# Minibinder mutations against pimeloyl-ACP methyl ester carboxylesterase

The target is pimeloyl-ACP methyl ester carboxylesterase from Micromonosporaceae.

Target sequence: MTIHIEDQGQGEPVVLAHAGVTDRRVWDAAVPVLVAAGYRVIRYDQPGFGRSPRPTGPHSMVADALEVLDATGVESAHWVGLSQGGAIGVDVALAHPGRIRSLALVAPGMSGYDWPDLAGRDDRVAAWERGDGAGLALEILRLWGPMSFDAAGRLREDDAAAATVLDQADWFMQDEEEVEEPAAEHRLGEIAVPTLIVLGDRDVEPVADIGRRYERGIPGAHLVTLSPADHLLPLRVPDELHPLLLKHLG

Starting binder sequence: MTEDEARARRRERLYRRFRRRLRRRAERRGMSPEEFDDLVDAISAENVSVSAFYDWLQFTLDALDER

Folding the sequences together gives this model.
């Protein structure tokens, strides 16, 4: 296996899945809290992110998630996913319902969602065309993690959330073809596990829309919005997020 | 490879990425593969920027939603 996995603690397994613009470090603050609460915490870098090598062709994120569960000997786990990591958890729950014990969807994506154009596309296109991976990563951070910038628009020093995004510059410059998962929305009624949805009040509107679609579609789902938080929730409001996760898992 | 050639290759990769994304959107809206390819060819013949290509194609697809 080439996927980088970290497996800490003992107890019921919890998988932490990162956003499509970060790596596993977005969960750095959550790991010790969950381990201290008696959970076995598994987190991984998706192929091409963090310490995981780039995929060699079209790649299934669901297949990767199953590979992580199999490599760690986990039959079923609680799934906590940020953004794309949330969409992966939903997709696994739909395709392989016996592998998921519960879902915590943090600023989640949704497979098949028809994303509108988001702010800053022309700046991202310009950075891509000039081969400026660092500049592209900075523009991606402006979109998803605006709280990393001060009132003058300057990047704050030593921002851990910013580092998790900026370190993905090589991935952002790649034209990797992903396996498209089936649309999830029409099947949400099939999800029978406890589901928590957490949103940030400073995130982009499509994420809030997705969160509301999950709340409407998944039986018994519970939605909470935290403030102040952009898309990088786990590093913006850990003291608010962690109690919610513990209550949900408990 | 010259910087001009490298830039052209990066532009081509971005063009292909946008085309793939919008092809999936076109399919969801009922446009046939042939209709989509014809539209892409027509826009590409105008030699527009990658951003203008995206905007033109997106605008056309949005008009289909209003039918």
């Amino acid at each position: 296996m080439t996927i980088h996995i970290e497996d800490q603690g003992q107890g019921e397994p919890v998988v932490l899945a990162h956003a499509g613009v970060t790596d596993r470090r977005v969960w750095d603050a959550a790991v010790p809290v969950l381990v201290a609460a008696g959970y076995r915490v598994i987190r991984y870098d998706q192929p091409g992110f963090g310490r995981s090598p780039r995929p060699t062709g079209p790649h299934s994120m669901v297949a990767d998630a199953l590979e992580v569960l199999d490599a760690t000997g986990v039959e079923s786990a609680h799934w906590v996913g940020l953004s794309q990591g949330g969409a992966i958890g939903v997709d696994v729950a739909l395709a392989h319902p016996g592998r998921i014990r519960s879902l915590a969807l943090v600023a989640p994506g949704m497979s098949g969602y028809d994303w509108p154009d988001l702010a800053g596309r022309d700046d991202r296109v310009a950075a891509w065309e000039r081969g400026d991976g660092a500049g592209l990563a900075l523009e991606i951070l402006r979109l998803w993690g605006p709280m990393s910038f001060d009132a003058a628009g300057r990047l704050r020093e030593d921002d851990a959330a910013a580092a998790t995004v900026l370190d993905q510059a090589d991935w952002f410059m790649q034209d990797e073809e992903e396996v498209e998962e089936p649309a999830a929305e029409h099947r949400l009624g099939e999800i029978a596990v406890p589901t928590l949805i957490v949103l940030g009040d400073r995130d982009v509107e499509p994420v809030a829309d997705i969160g509301r679609r999950y709340e409407r579609g998944i039986p018994g789902a519970h939605l909470v919005t935290l403030s102040p938080a952009d898309h990088l929730l786990p590093l913006r409001v850990p003291d608010e997020l962690h109690p919610l996760l513990l209550k949900h898992l408990g | 490879m010259t910087e001009d050639e490298a830039r052209a290759r990066r532009r081509e990769r971005l063009y292909r990425r946008f085309r793939r994304r919008l092809r999936r959107r076109a399919e969801r809206r009922g446009m046939s593969p042939e209709e989509f390819d014809d539209l892409v060819d027509a826009i590409s013949a105008e030699n527009v920027s990658v951003s203008a290509f995206y905007d033109w194609l997106q605008f056309t697809l949005d008009a289909l939603d209003e039918r």

All structures and outcomes here come from computation, and none has been measured experimentally.

## Round 1: Q58E

Q58E against the starting sequence: the predicted binding advantage goes to the start. Binder Gln58, in helix 3, has no stable target contact, and the glutamate variant cannot be placed reliably. Repulsion from the target's nearby Asp117 is a possible cause.

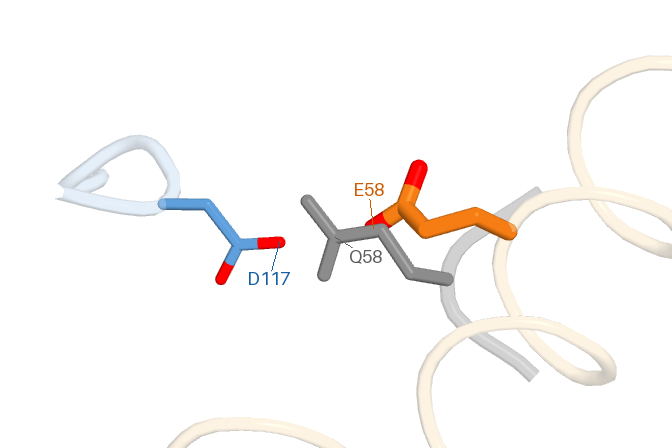
Q58E, with the old side chain in gray, the new one in orange and target Asp117 in blue. In every panel, a dashed line is a polar contact in that particular model; a bond that most other predictions lack is treated as absent in the text.

## Round 2: R10Y+L14R

The R10Y+L14R variant is predicted to bind worse and is dropped. In binder helix 1, Arg10 hydrogen-bonds to the target backbone at Trp128 and Glu129, while Leu14 rests against target Val125 and Trp128. The variant has no dependable binding geometry, and either mutation could be responsible.

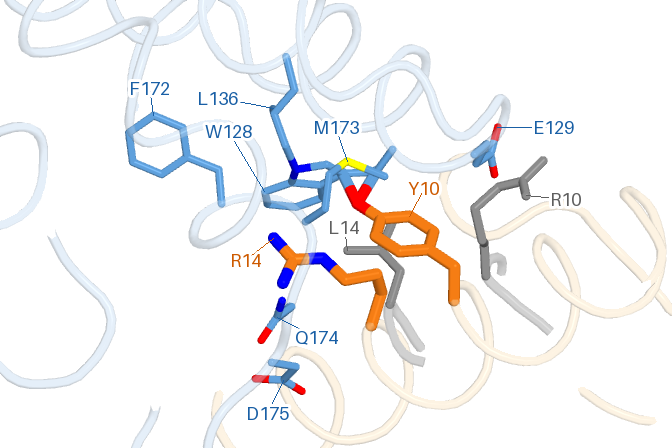
R10Y+L14R, shown with target residues including Trp128, Glu129 and Asp175.

## Round 3: R25S

R25S brings a gain in predicted affinity, and the variant becomes the parent sequence. Binder Arg25, in helix 1, forms a salt bridge with target Asp114; serine hydrogen-bonds to it instead. Binder Arg28 and Arg29 already pair with that aspartate, so a small neutral donor may relieve crowding among positive charges.

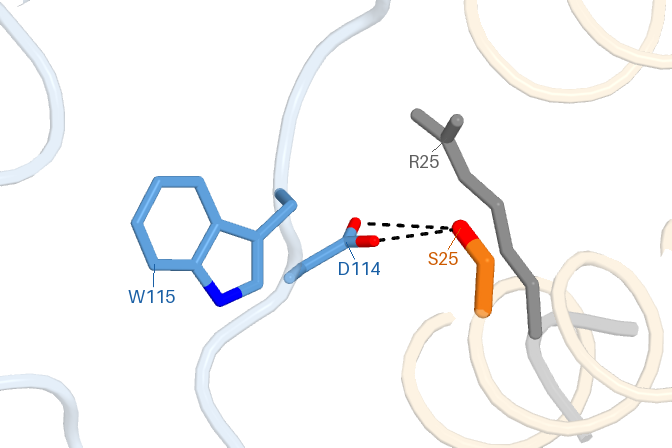
R25S beside target Asp114 and Trp115.

## Round 4: R13T+R17K

Carrying R13T+R17K, the binder forms a stronger modelled interaction than the parent sequence does, and both mutations are kept. The old helix 1 arginines only graze the target. Both replacements settle against target Trp128 and Asp175, and the lysine hydrogen-bonds to the backbone of target Gln174. Smaller side chains may fit this patch better, though their separate contributions are unknown.

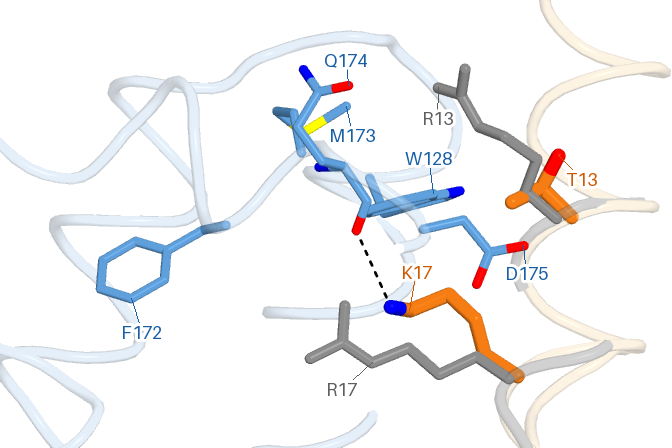
R13T+R17K with target Trp128 and the stretch from Phe172 to Asp175.

## Round 5: S51T+Y54V

Predicted binding after S51T+Y54V is about the same, so the parent sequence stays. In binder helix 3, Ser51 hydrogen-bonds to target Arg121 and Asp122, which threonine only brushes. Binder Val54 keeps the tyrosine's contact with target Arg121 but not with Asp117. The contacts do not explain why these losses cost so little.

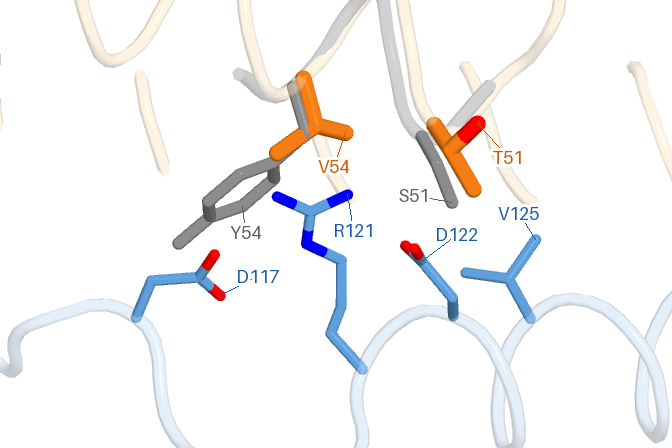
S51T+Y54V near target Asp117, Arg121, Asp122 and Val125.

## Round 6: R7E+S51L

Between R7E+S51L and the parent sequence, predicted binding favors the parent. Reversing the charge of binder Arg7, in helix 1, removes a salt bridge to target Glu129. Binder Leu51 lies against target Arg121, Asp122 and Val125 without serine's hydrogen bonds, and binder Ser25 loses its bond to target Asp114. Any of these polar losses could contribute.

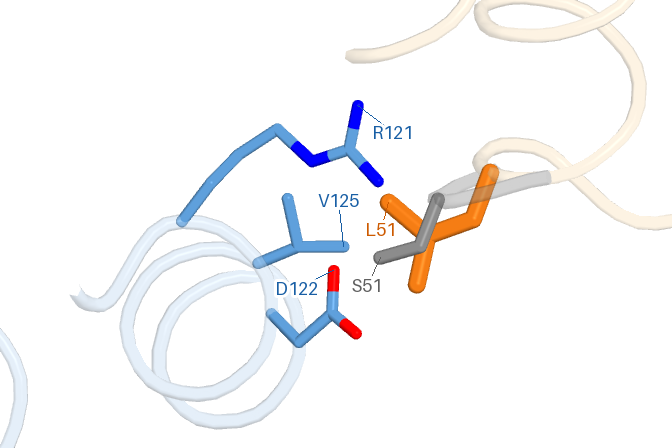
S51L against target Arg121, Asp122 and Val125.

## Round 7: S51N+Q58R

The S51N+Q58R variant is a keeper, predicted to bind better. Binder Asn51 retains hydrogen bonds to target Arg121 and Asp122 and adds packing against Asp122 and Val125. At the previously idle position 58, arginine forms a salt bridge with target Asp114 and a hydrogen bond to the Trp115 backbone. Positive charge plausibly suits this acidic patch, but either mutation may supply the gain.

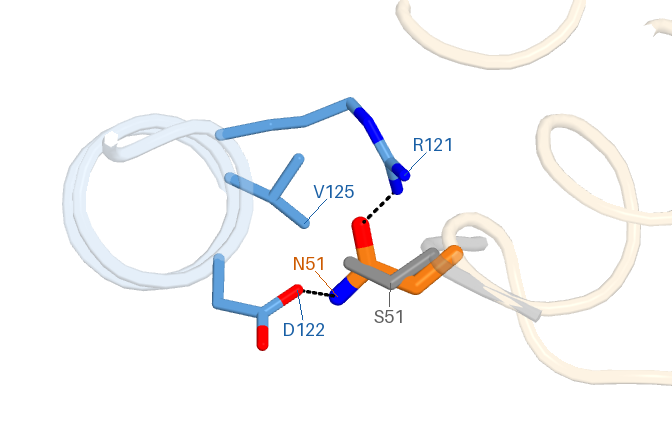
S51N with target Arg121, Asp122 and Val125.

## Round 8: R21K+N51D

R21K+N51D leaves predicted affinity roughly level and is not adopted. In binder helix 1, Lys21 loses the arginine's hydrogen bond to the backbone of target Pro116. Binder Asp51 exchanges hydrogen bonds for a salt bridge with target Arg121 and keeps its packing. The effects may cancel, or both may be small.

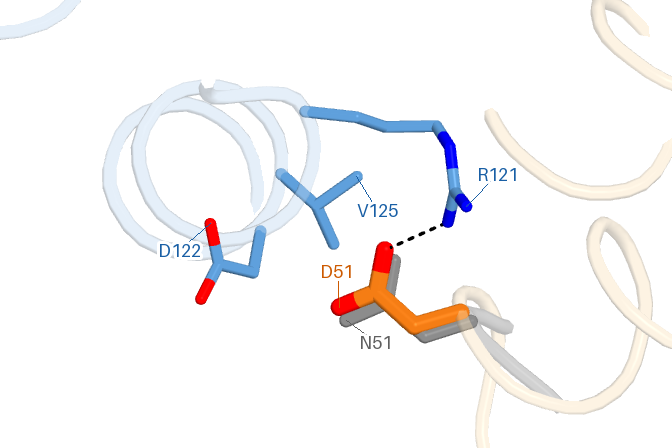
N51D beside target Arg121, Asp122 and Val125.

## Round 9: K17Q+F18E

With K17Q+F18E, the computed interaction is far weaker than that of the parent sequence. Binder Lys17 normally engages target Trp128, Gln174 and Asp175, while its neighbor Phe18 covers target Arg121 and Val125. No reliable complex emerges for the variant. Losing a positive charge and replacing a ring with a carboxylate probably suits this acidic, partly hydrophobic surface poorly.

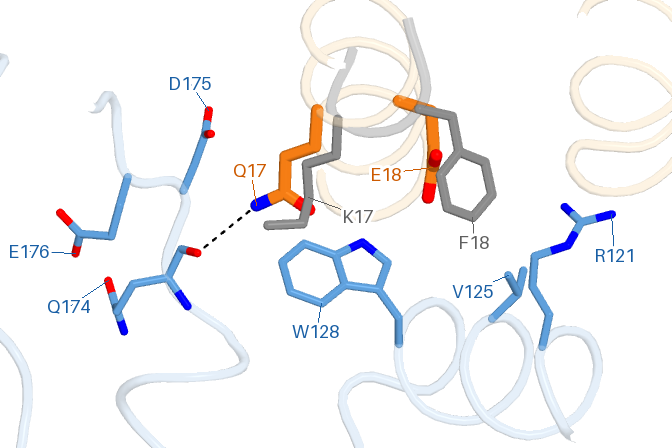
K17Q+F18E with target residues including Arg121, Val125, Trp128 and Asp175.

## Round 10: R24M+N51L

Binding after R24M+N51L is predicted to be much weaker. In binder helix 1, Met24 still touches target Glu180 but cannot replace the arginine's salt bridge. Leucine again removes the hydrogen bonds from binder position 51, and binder Arg20 loses its salt bridge to target Asp175. Nonpolar contact seems a poor substitute here, although neither mutation is tested alone.

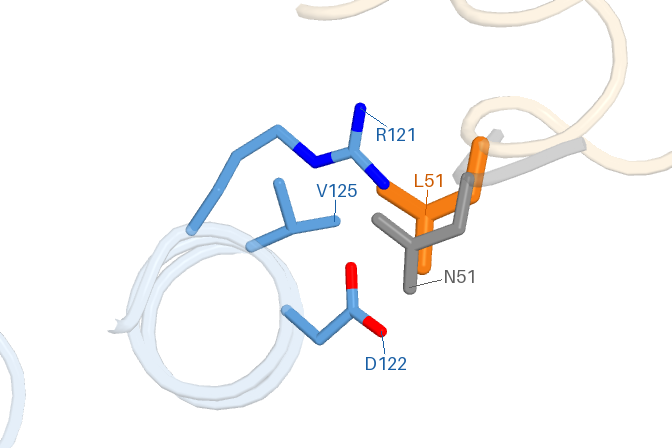
N51L near target Arg121, Asp122 and Val125.

## Round 11: F18Y+Y54V

F18Y+Y54V against the parent sequence: the variant has the predicted binding advantage and is carried forward. Both new side chains still touch target Arg121, but position 18 gives up target Val125 and position 54 gives up target Asp117. Binder Asn51 gains a main-chain hydrogen bond to Arg121, while binder Arg58 trades its bonds with target Asp114 and Trp115 for packing against Asp117.

These mixed changes do not readily explain the gain. Y54V also appears in the round 5 tie, but in a different background, so Tyr18 cannot take sole credit.

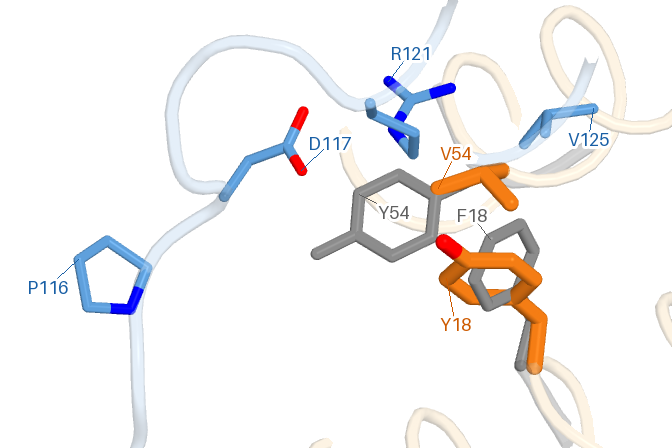
F18Y+Y54V with target Pro116, Asp117, Arg121 and Val125.

## Round 12: R10N

The R10N variant is expected to bind worse and is set aside. Binder Arg10 hydrogen-bonds to the backbones of target Trp128, Glu129 and Arg130 and touches Gly131. Asparagine stays against Trp128 and Glu129, but its side chain bonds only to the Glu129 backbone. It probably lacks the reach to span this end of the target helix.

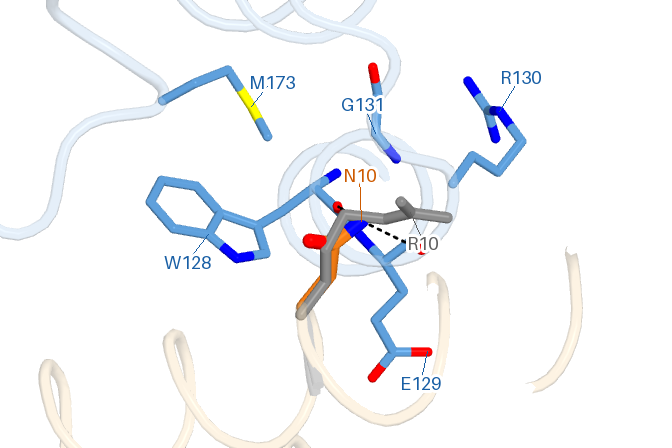
R10N beside target Trp128 through Gly131, and Met173.

## Round 13: R10N+R24K

R10N+R24K produces a loss in predicted affinity. Binder Asn10 gives up the same contacts as before. Binder Lys24 touches target Glu180 without the salt bridge, despite its positive charge. Since R10N is unfavorable alone, any cost of the lysine remains uncertain.

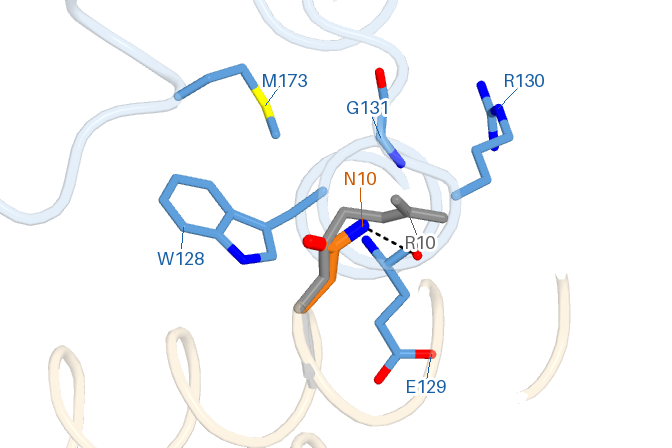
R10N with target Trp128, Glu129, Arg130, Gly131 and Met173.

## Round 14: L14D

Carrying L14D, the binder has a far weaker modelled interaction than the parent sequence. Binder Leu14 sits against target Val125 and Trp128, and the aspartate variant finds no convincing placement. The likely reason is the loss of hydrophobic packing and the cost of burying a charge, which also fits the arginine in round 2.

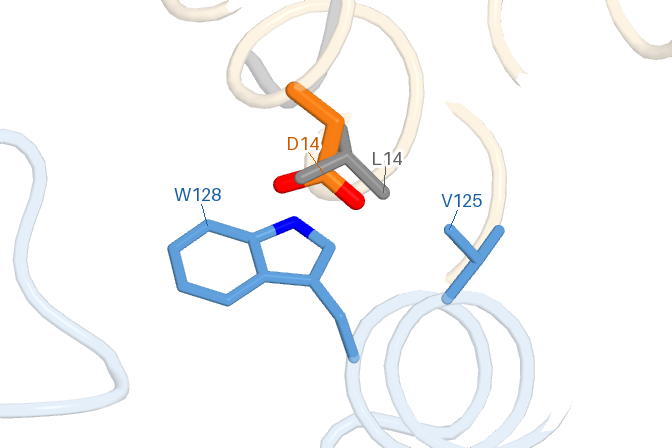
L14D laid onto the parent sequence's pose, with target Val125 and Trp128.

## Round 15: R7A+R10N

Predicted binding after R7A+R10N is much weaker. Binder Ala7 scarcely reaches target Glu129, against which the arginine packs, and binder Asn10 again misses target Arg130 and Gly131. The loss exceeds that of R10N alone, suggesting that Arg7 contributes, at least when Arg10 is absent.

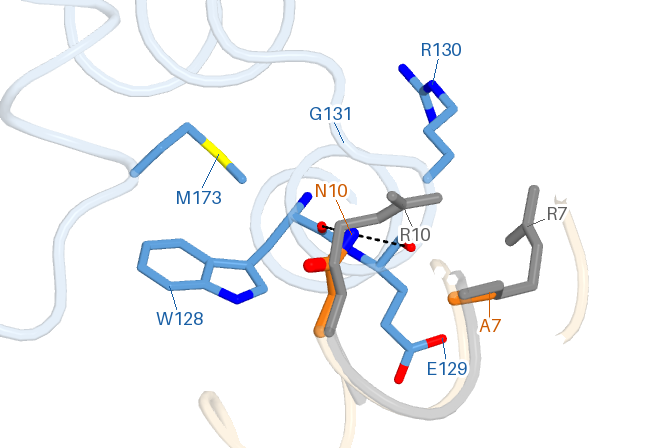
R7A+R10N near target Trp128 through Gly131, and Met173.

## The resulting design

The best design comes from round 11 and carries R13T+R17K+F18Y+R25S+S51N+Y54V+Q58R. It is predicted to bind far better than the start, with a confidently modelled interface.

Final binder sequence: MTEDEARARRRETLYRKYRRRLRRSAERRGMSPEEFDDLVDAISAENVSVNAFVDWLRFTLDALDER

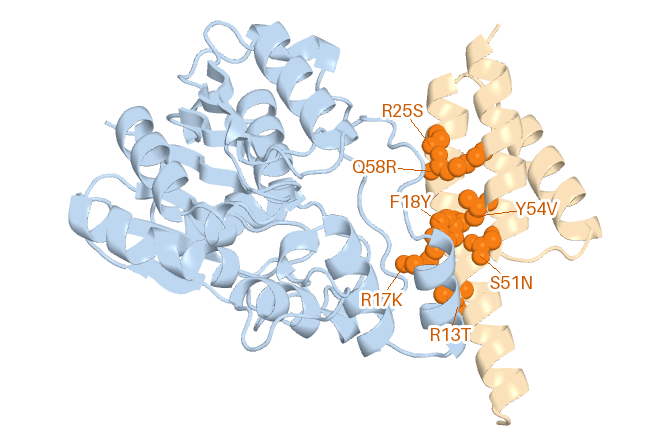
The final complex, with the target pale blue, the binder pale orange and side chains that differ from the start as orange spheres.

## What the predictions favor

Around target Val125 to Gly131, the predictions favor a long hydrogen-bond donor, Arg10, and a hydrophobic Leu14 on the binder, each backed by a single-mutation comparison. Binder Arg7 appears to assist, and Thr13 with Lys17 suits target Trp128 and Asp175.

Further along helix 1, the favored binder meets target Asp175, Glu180 and Asp114 with arginines at 20, 24, 28 and 29, but does better with a small polar serine at 25. Around target Arg121 and Asp117, it presents polar Asn51, Tyr18 and Val54 for packing, and Arg58, all supported only as parts of pairs.

The predictions argue against charge at binder position 14, a shorter side chain at 10 and an acid at 58. On the less certain evidence of paired mutations, they also disfavor leucine at 51, methionine at 24, and glutamine at 17 with glutamate at 18.